Target, a yippee-like protein from flowering plants (Mesangiospermae): MGRLFLINLEGDFYSCKHCRTHFALEDDVISRSFICRHGMAHLFDKVVNVTFGEKEERMMLSGLKTVVDIFCVACGSILGWRYEVVHEQNQKYKEGKFILEMFKVLGPADNLFLAVQEALAAGSDADD

Starting design, a 90-residue minibinder: QPPEEEEIEFGEITTAEQAEQVLEFLEELLAEMVSPGYESQDRAHDIESAEVMIKFLEGAQANPNSTAEQKPRIAELKAKYEALLAELLQ

The site takes in two stretches of target strand and loop, S31 to H42 and E57 to K65, along with W81, Y83, Q91, Y93 and K94, and helical residues near M102. The binder lays its extended N-terminal loop across this surface, with further contacts from its first two helices. All structures and binding outcomes here are computed predictions, and none comes from an experiment.

Every change is made in the binder. Each variant is compared with its parent, the best design at that point, and only changes that improve on the parent are carried forward.

## Variant 1: A44→I

A44→I, in helix 2, is predicted to be neutral. The alanine has no stable contact with the target, and the larger isoleucine only brushes target A109 and D110. The extra hydrophobic bulk seems to find little to bury itself against.

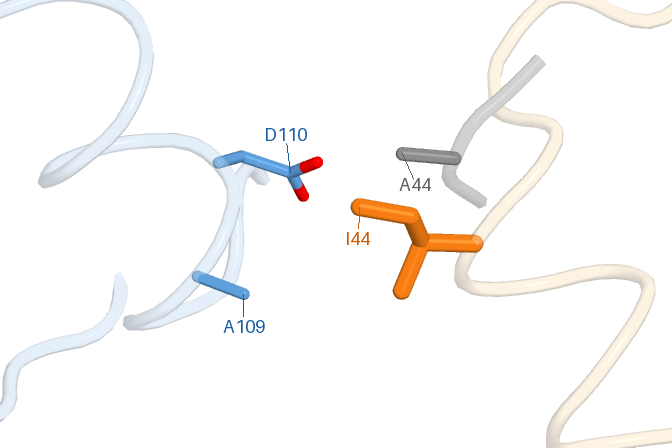
A44→I near target A109 and D110, with the old side chain in gray, the new one in orange and target residues in blue. Each close-up shows one of several predicted models, with close polar atoms joined by dashes; a bond that most other predictions lack is treated as absent in the text.

## Variant 2: E7→Y

E7→Y, in the N-terminal loop, leaves predicted affinity about level. The glutamate lies against target F34, M60, W81 and Y83, pairs backbones with S62, hydrogen-bonds to S62 and Y83, and forms a salt bridge with K94. Tyrosine keeps the F34 contact and pairs with the backbone of target I35, while binder I8 and F10 lose their backbone bonds. The contacts do not explain why so much rearrangement costs so little.

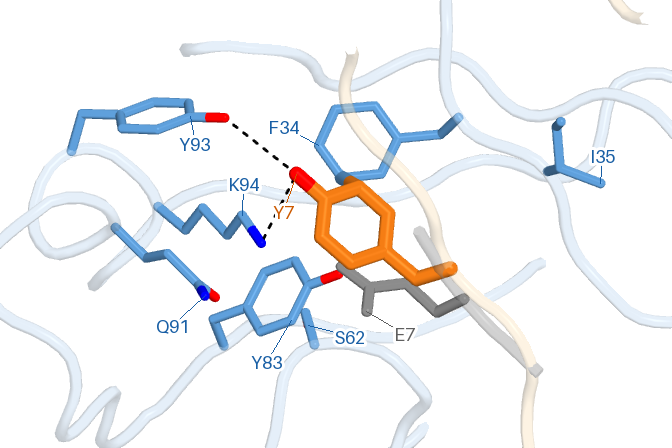
E7→Y among target F34, I35, S62, Y83 and K94.

## Variant 3: E7→Q

With E7→Q, predicted affinity probably falls. The variant cannot be placed reliably on the target, so its contacts are unknown. Glutamine has nearly the shape of glutamate but cannot form the salt bridge with target K94. That may matter here, although the tyrosine variant manages without it, perhaps through its different backbone pairing.

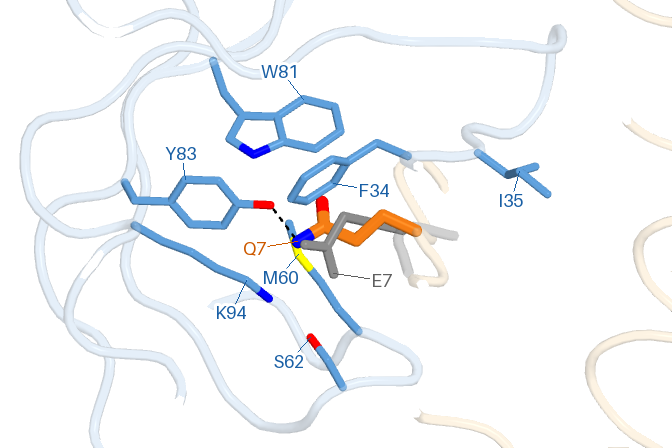
E7→Q with target F34, M60, S62, W81, Y83 and K94.

## Variant 4: E7→K

E7→K is predicted to impair binding. No dependable bound structure emerges. In the parent's arrangement, lysine would bring a positive charge close to target K94, so a plausible cause is that attraction turns into repulsion.

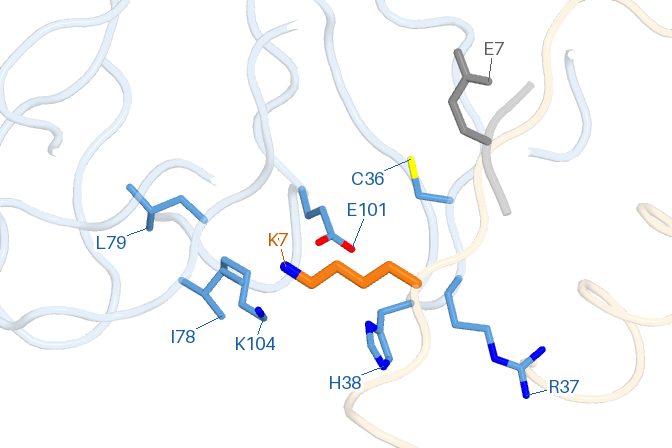
E7→K, overlaid on the parent's pose, with target C36, R37, H38, E101 and K104.

## Variant 5: V22→W and F25→Y

Together, V22→W and F25→Y give a predicted loss. In the parent's helix 1, F25 rests on target L61 and V22 just grazes it. Both replacements are larger and add a polar group, which could crowd this hydrophobic contact or disturb the binder's own packing. The variant's placement is uncertain, and neither change can be singled out.

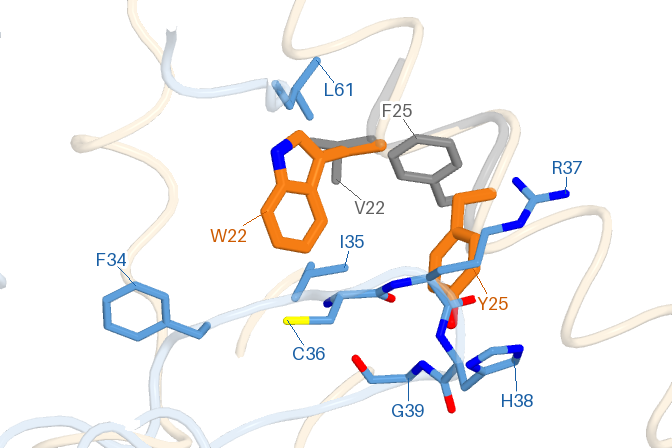
V22→W and F25→Y, overlaid on the parent's pose, with target F34 to G39 and L61.

## Variant 6: E7→R and F56→I

The pair E7→R and F56→I is expected to reduce affinity. The modelled complex is again too uncertain to read. Arginine reverses the charge that paired with target K94, as lysine did, and isoleucine removes a helix 2 ring that rested on target I35. The charge reversal is a reasonable suspect, but either change could contribute.

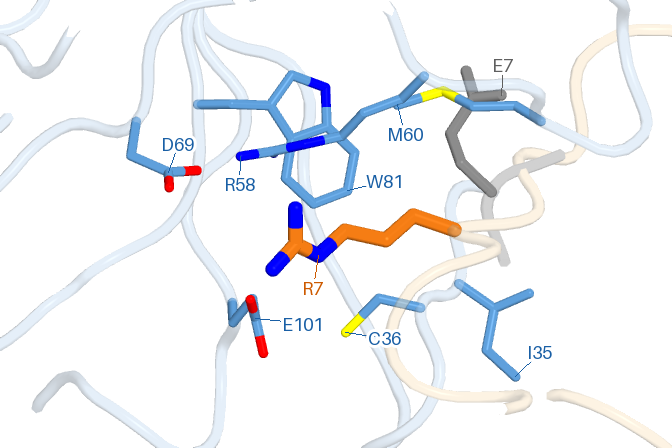
E7→R with target I35, C36, R58, M60, D69 and W81.

## Variant 7: L29→E

Predicted affinity holds steady with L29→E, in helix 1. Leucine sits against target H38, whereas glutamate only skims R37. Elsewhere, binder E4 gains a backbone hydrogen bond to target M59, and binder E5 to target M59 and L61. These may offset the lost packing, or the H38 contact may be worth little.

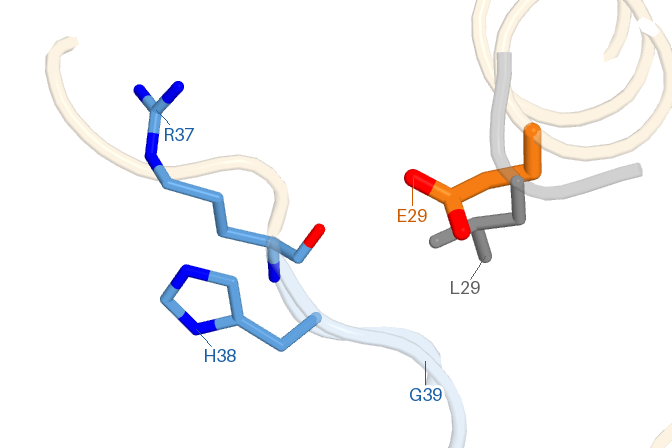
L29→E beside target R37, H38 and G39.

## Variant 8: E28→K

E28→K makes no appreciable difference to predicted binding. Neither side chain keeps a contact with the target from this helix 1 position, which probably explains why a full charge reversal is tolerated.

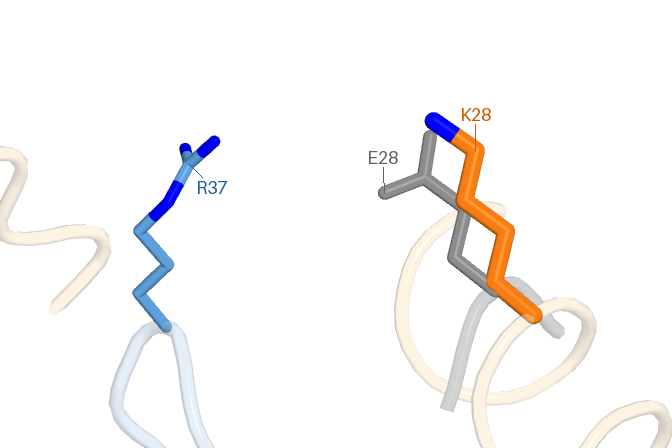
E28→K with target R37.

## Variant 9: E9→M and A44→I

Combining E9→M with A44→I is predicted to be neutral. Methionine lies against target S33 and F34 as the loop glutamate did, suggesting that this packing needs no charge. Binder I44 makes no lasting contact. Binder F10 loses its backbone bond to target S33 and its contact with I35, at no evident net cost.

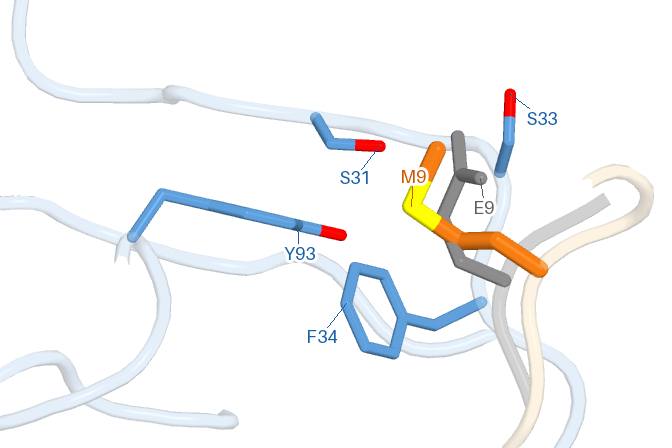
E9→M near target S31, S33, F34 and Y93.

## Variant 10: E9→P

E9→P brings neither a predicted gain nor a loss. Proline still touches target F34 but leaves S33, and binder I8 loses its backbone bond to target I35. Binder E7 gives up a hydrogen bond to target S62 and the K94 salt bridge, while binder E6 picks up target K94 and Y83. One glutamate appears to stand in for its neighbour.

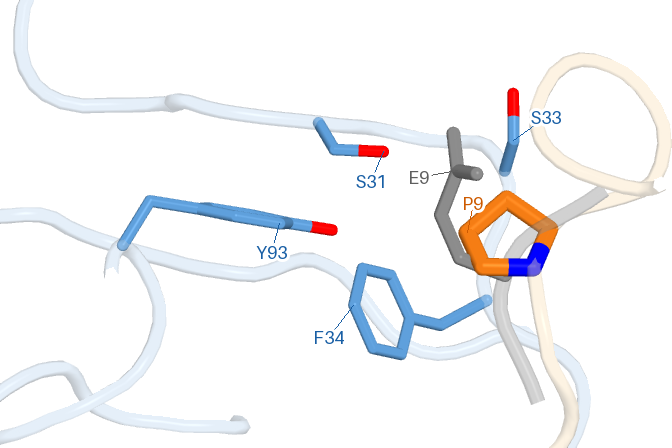
E9→P with target S31, S33, F34 and Y93.

## Variant 11: P3→V

Predicted affinity rises with P3→V, and this variant becomes the parent. Near the N-terminus, proline only grazed target R37, while valine settles against the hydrophobic target L61. Binder Q1 now touches target M59, and binder E4 hydrogen-bonds to that residue's backbone. Removing the proline ring may free the loop to lie along this stretch of the target, with valine supplying a nonpolar contact.

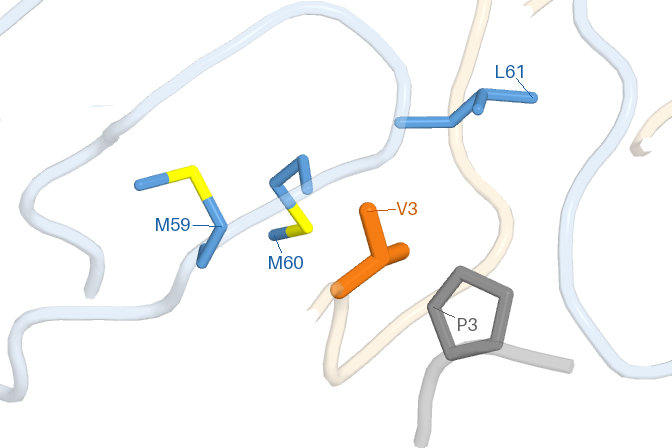
P3→V alongside target M59, M60 and L61.

## Variant 12: E12→F

E12→F is predicted to be deleterious. The loop glutamate touches target Q91, hydrogen-bonds to Y93 and pairs its charge with K94. Phenylalanine can make neither polar interaction and has only glancing contact with target N90 and Y93. Binder E5 also loses its backbone bonds to target M59 and L61. New contacts, including a salt bridge from binder D42 to target K17, apparently fail to compensate.

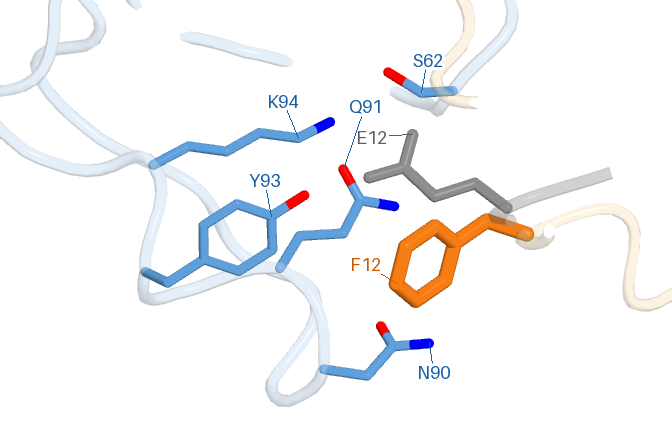
E12→F near target N90, Q91, Y93 and K94.

## Variant 13: I8→V

Predicted affinity falls with I8→V. Valine keeps the loop's backbone bond to target I35 and the contact with L61, but no longer reaches S62. Binder F56 gains contact with target I35 without rescuing the variant. Since valine is just one carbon smaller, the result suggests that filling the space beside L61 matters.

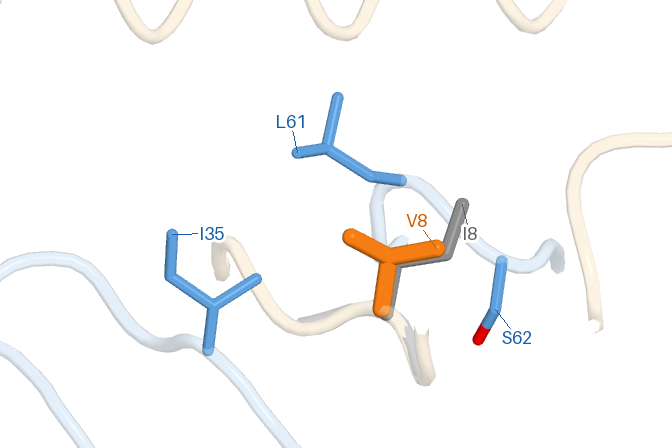
I8→V with target I35, L61 and S62.

## Variant 14: E6→I and F56→H

E6→I with F56→H gives a large predicted gain, and both changes pass into the new parent. In the loop, E6 had a backbone bond and a salt bridge with target R37; isoleucine instead lies against target I35 and C36. In helix 2, F56 had no stable contact in the parent, whereas histidine touches target I35 and hydrogen-bonds to the backbone of S33.

Binder E9 also gains a hydrogen bond to target Y93, and binder V52 and M53 meet target S33 and G39, respectively. Some packing is lost, including binder F10 on target I35 and binder I8 on target S62. Loop and helix seem to close around I35, combining nonpolar cover with a ring that can satisfy a backbone polar group. The share owed to each change is unknown.

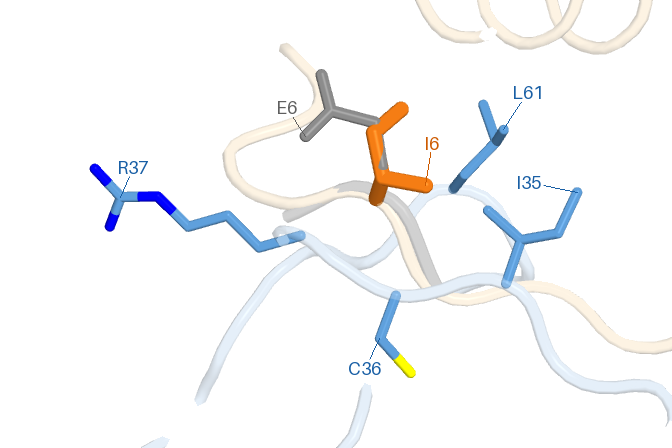
E6→I beside target I35, C36, R37 and L61.

## Variant 15: F10→P

F10→P is expected to enhance affinity and is carried forward. In the parent, F10 offers only a backbone hydrogen bond to target S33. Proline trades that bond for packing on the same residue, and binder E5, E7 and I8 gain contact with target M60, F34 and I35, respectively. Its restricted backbone may hold the loop in a shape that fits the site.

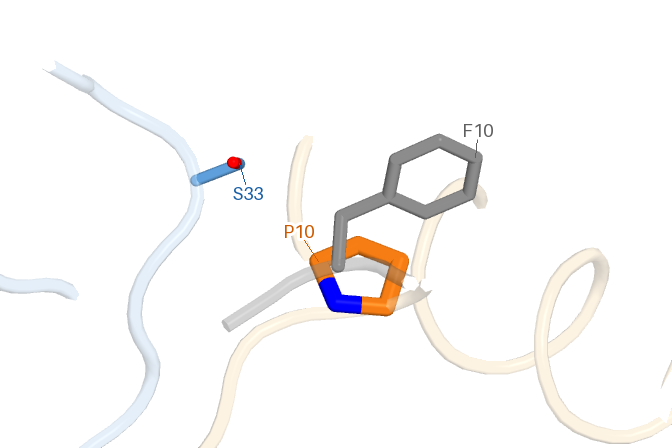
F10→P next to target S33.

## Variant 16: I8→E

I8→E produces a large predicted loss. Glutamate touches target L61 and S62, hydrogen-bonds to S62 and even forms a salt bridge with K94. However, the isoleucine's backbone bond and packing with target I35 both disappear, and binder I6 leaves target C36. The charged side chain seems to draw the loop out of position, and its polar contacts look a poor exchange for the hydrophobic fit.

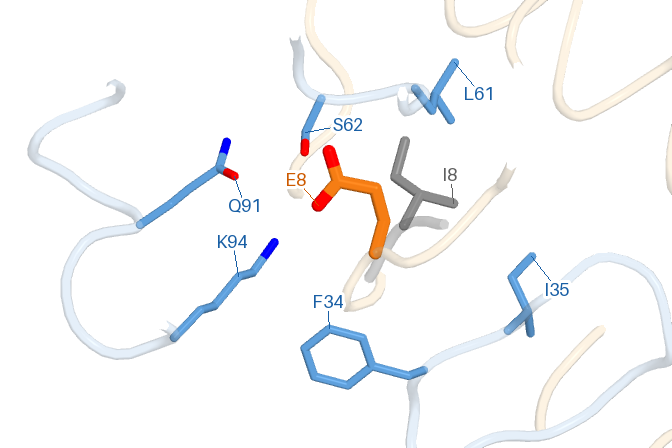
I8→E among target F34, I35, L61, S62 and K94.

## Variant 17: Q41→P

Predicted binding is essentially unchanged by Q41→P. Glutamine, in the loop before helix 2, makes no sustained contact, and proline scarcely reaches target K17. Stiffening the chain at the fringe of the interface appears to offer little.

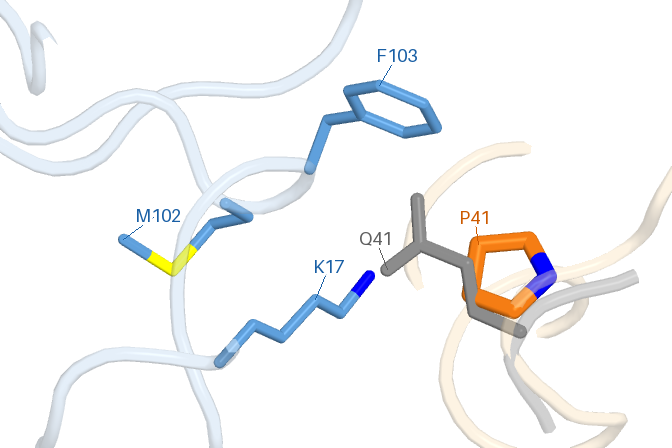
Q41→P with target K17, M102 and F103.

## Variant 18: I6→Q and E9→R

Predicted affinity falls sharply when I6→Q is combined with E9→R. Glutamine forms a backbone bond with target C36 but loses the isoleucine's packing on I35 and C36. Arginine keeps the contacts with target F34 and Y93 but drops the glutamate's hydrogen bonds to S31 and S33. Binder F25 also leaves target G39, and binder E48 loses its bond to target H42. Earlier tolerance at position 9 points toward position 6, but that was in a different parent, and the two changes are not separated here.

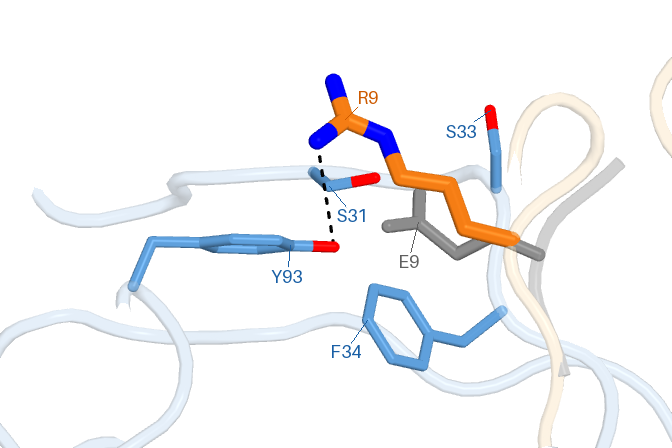
E9→R near target S31, S33, F34 and Y93.

## The best design

Variant 15 is the best overall. It carries P3→V, E6→I, F10→P and F56→H, and is predicted to bind far better than the starting design, with a confidently modelled interface.

Final sequence: QPVEEIEIEPGEITTAEQAEQVLEFLEELLAEMVSPGYESQDRAHDIESAEVMIKHLEGAQANPNSTAEQKPRIAELKAKYEALLAELLQ

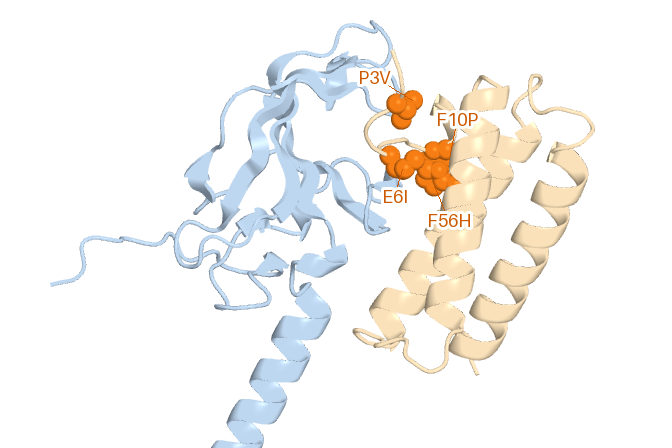
The final complex, with the target in pale blue, the binder in pale orange and the side chains that differ from the start as orange spheres.

## What this target wants

The predictions favor an extended binder loop that pairs its backbone with both stretches of the site: binder E4, E5 and E7 with target M59, L61 and S62, and binder I8 with target I35. Around target I35 and L61 they favor branched hydrophobic side chains, with valine at binder position 3 and isoleucine at 8. Isoleucine at 6 and histidine at 56 are favored as a pair, and proline suits position 10, beside target S33.

Near target K94, the predictions favor keeping glutamate at binder positions 7 and 12, although tyrosine is tolerated at 7. They argue against a positive charge, and probably glutamine, at 7, phenylalanine at 12, and a smaller or acidic residue at 8. Also disfavored are enlarging 22 and 25 together and combining glutamine at 6 with arginine at 9. The changes tried at binder positions 28, 29, 41 and 44 have little predicted effect.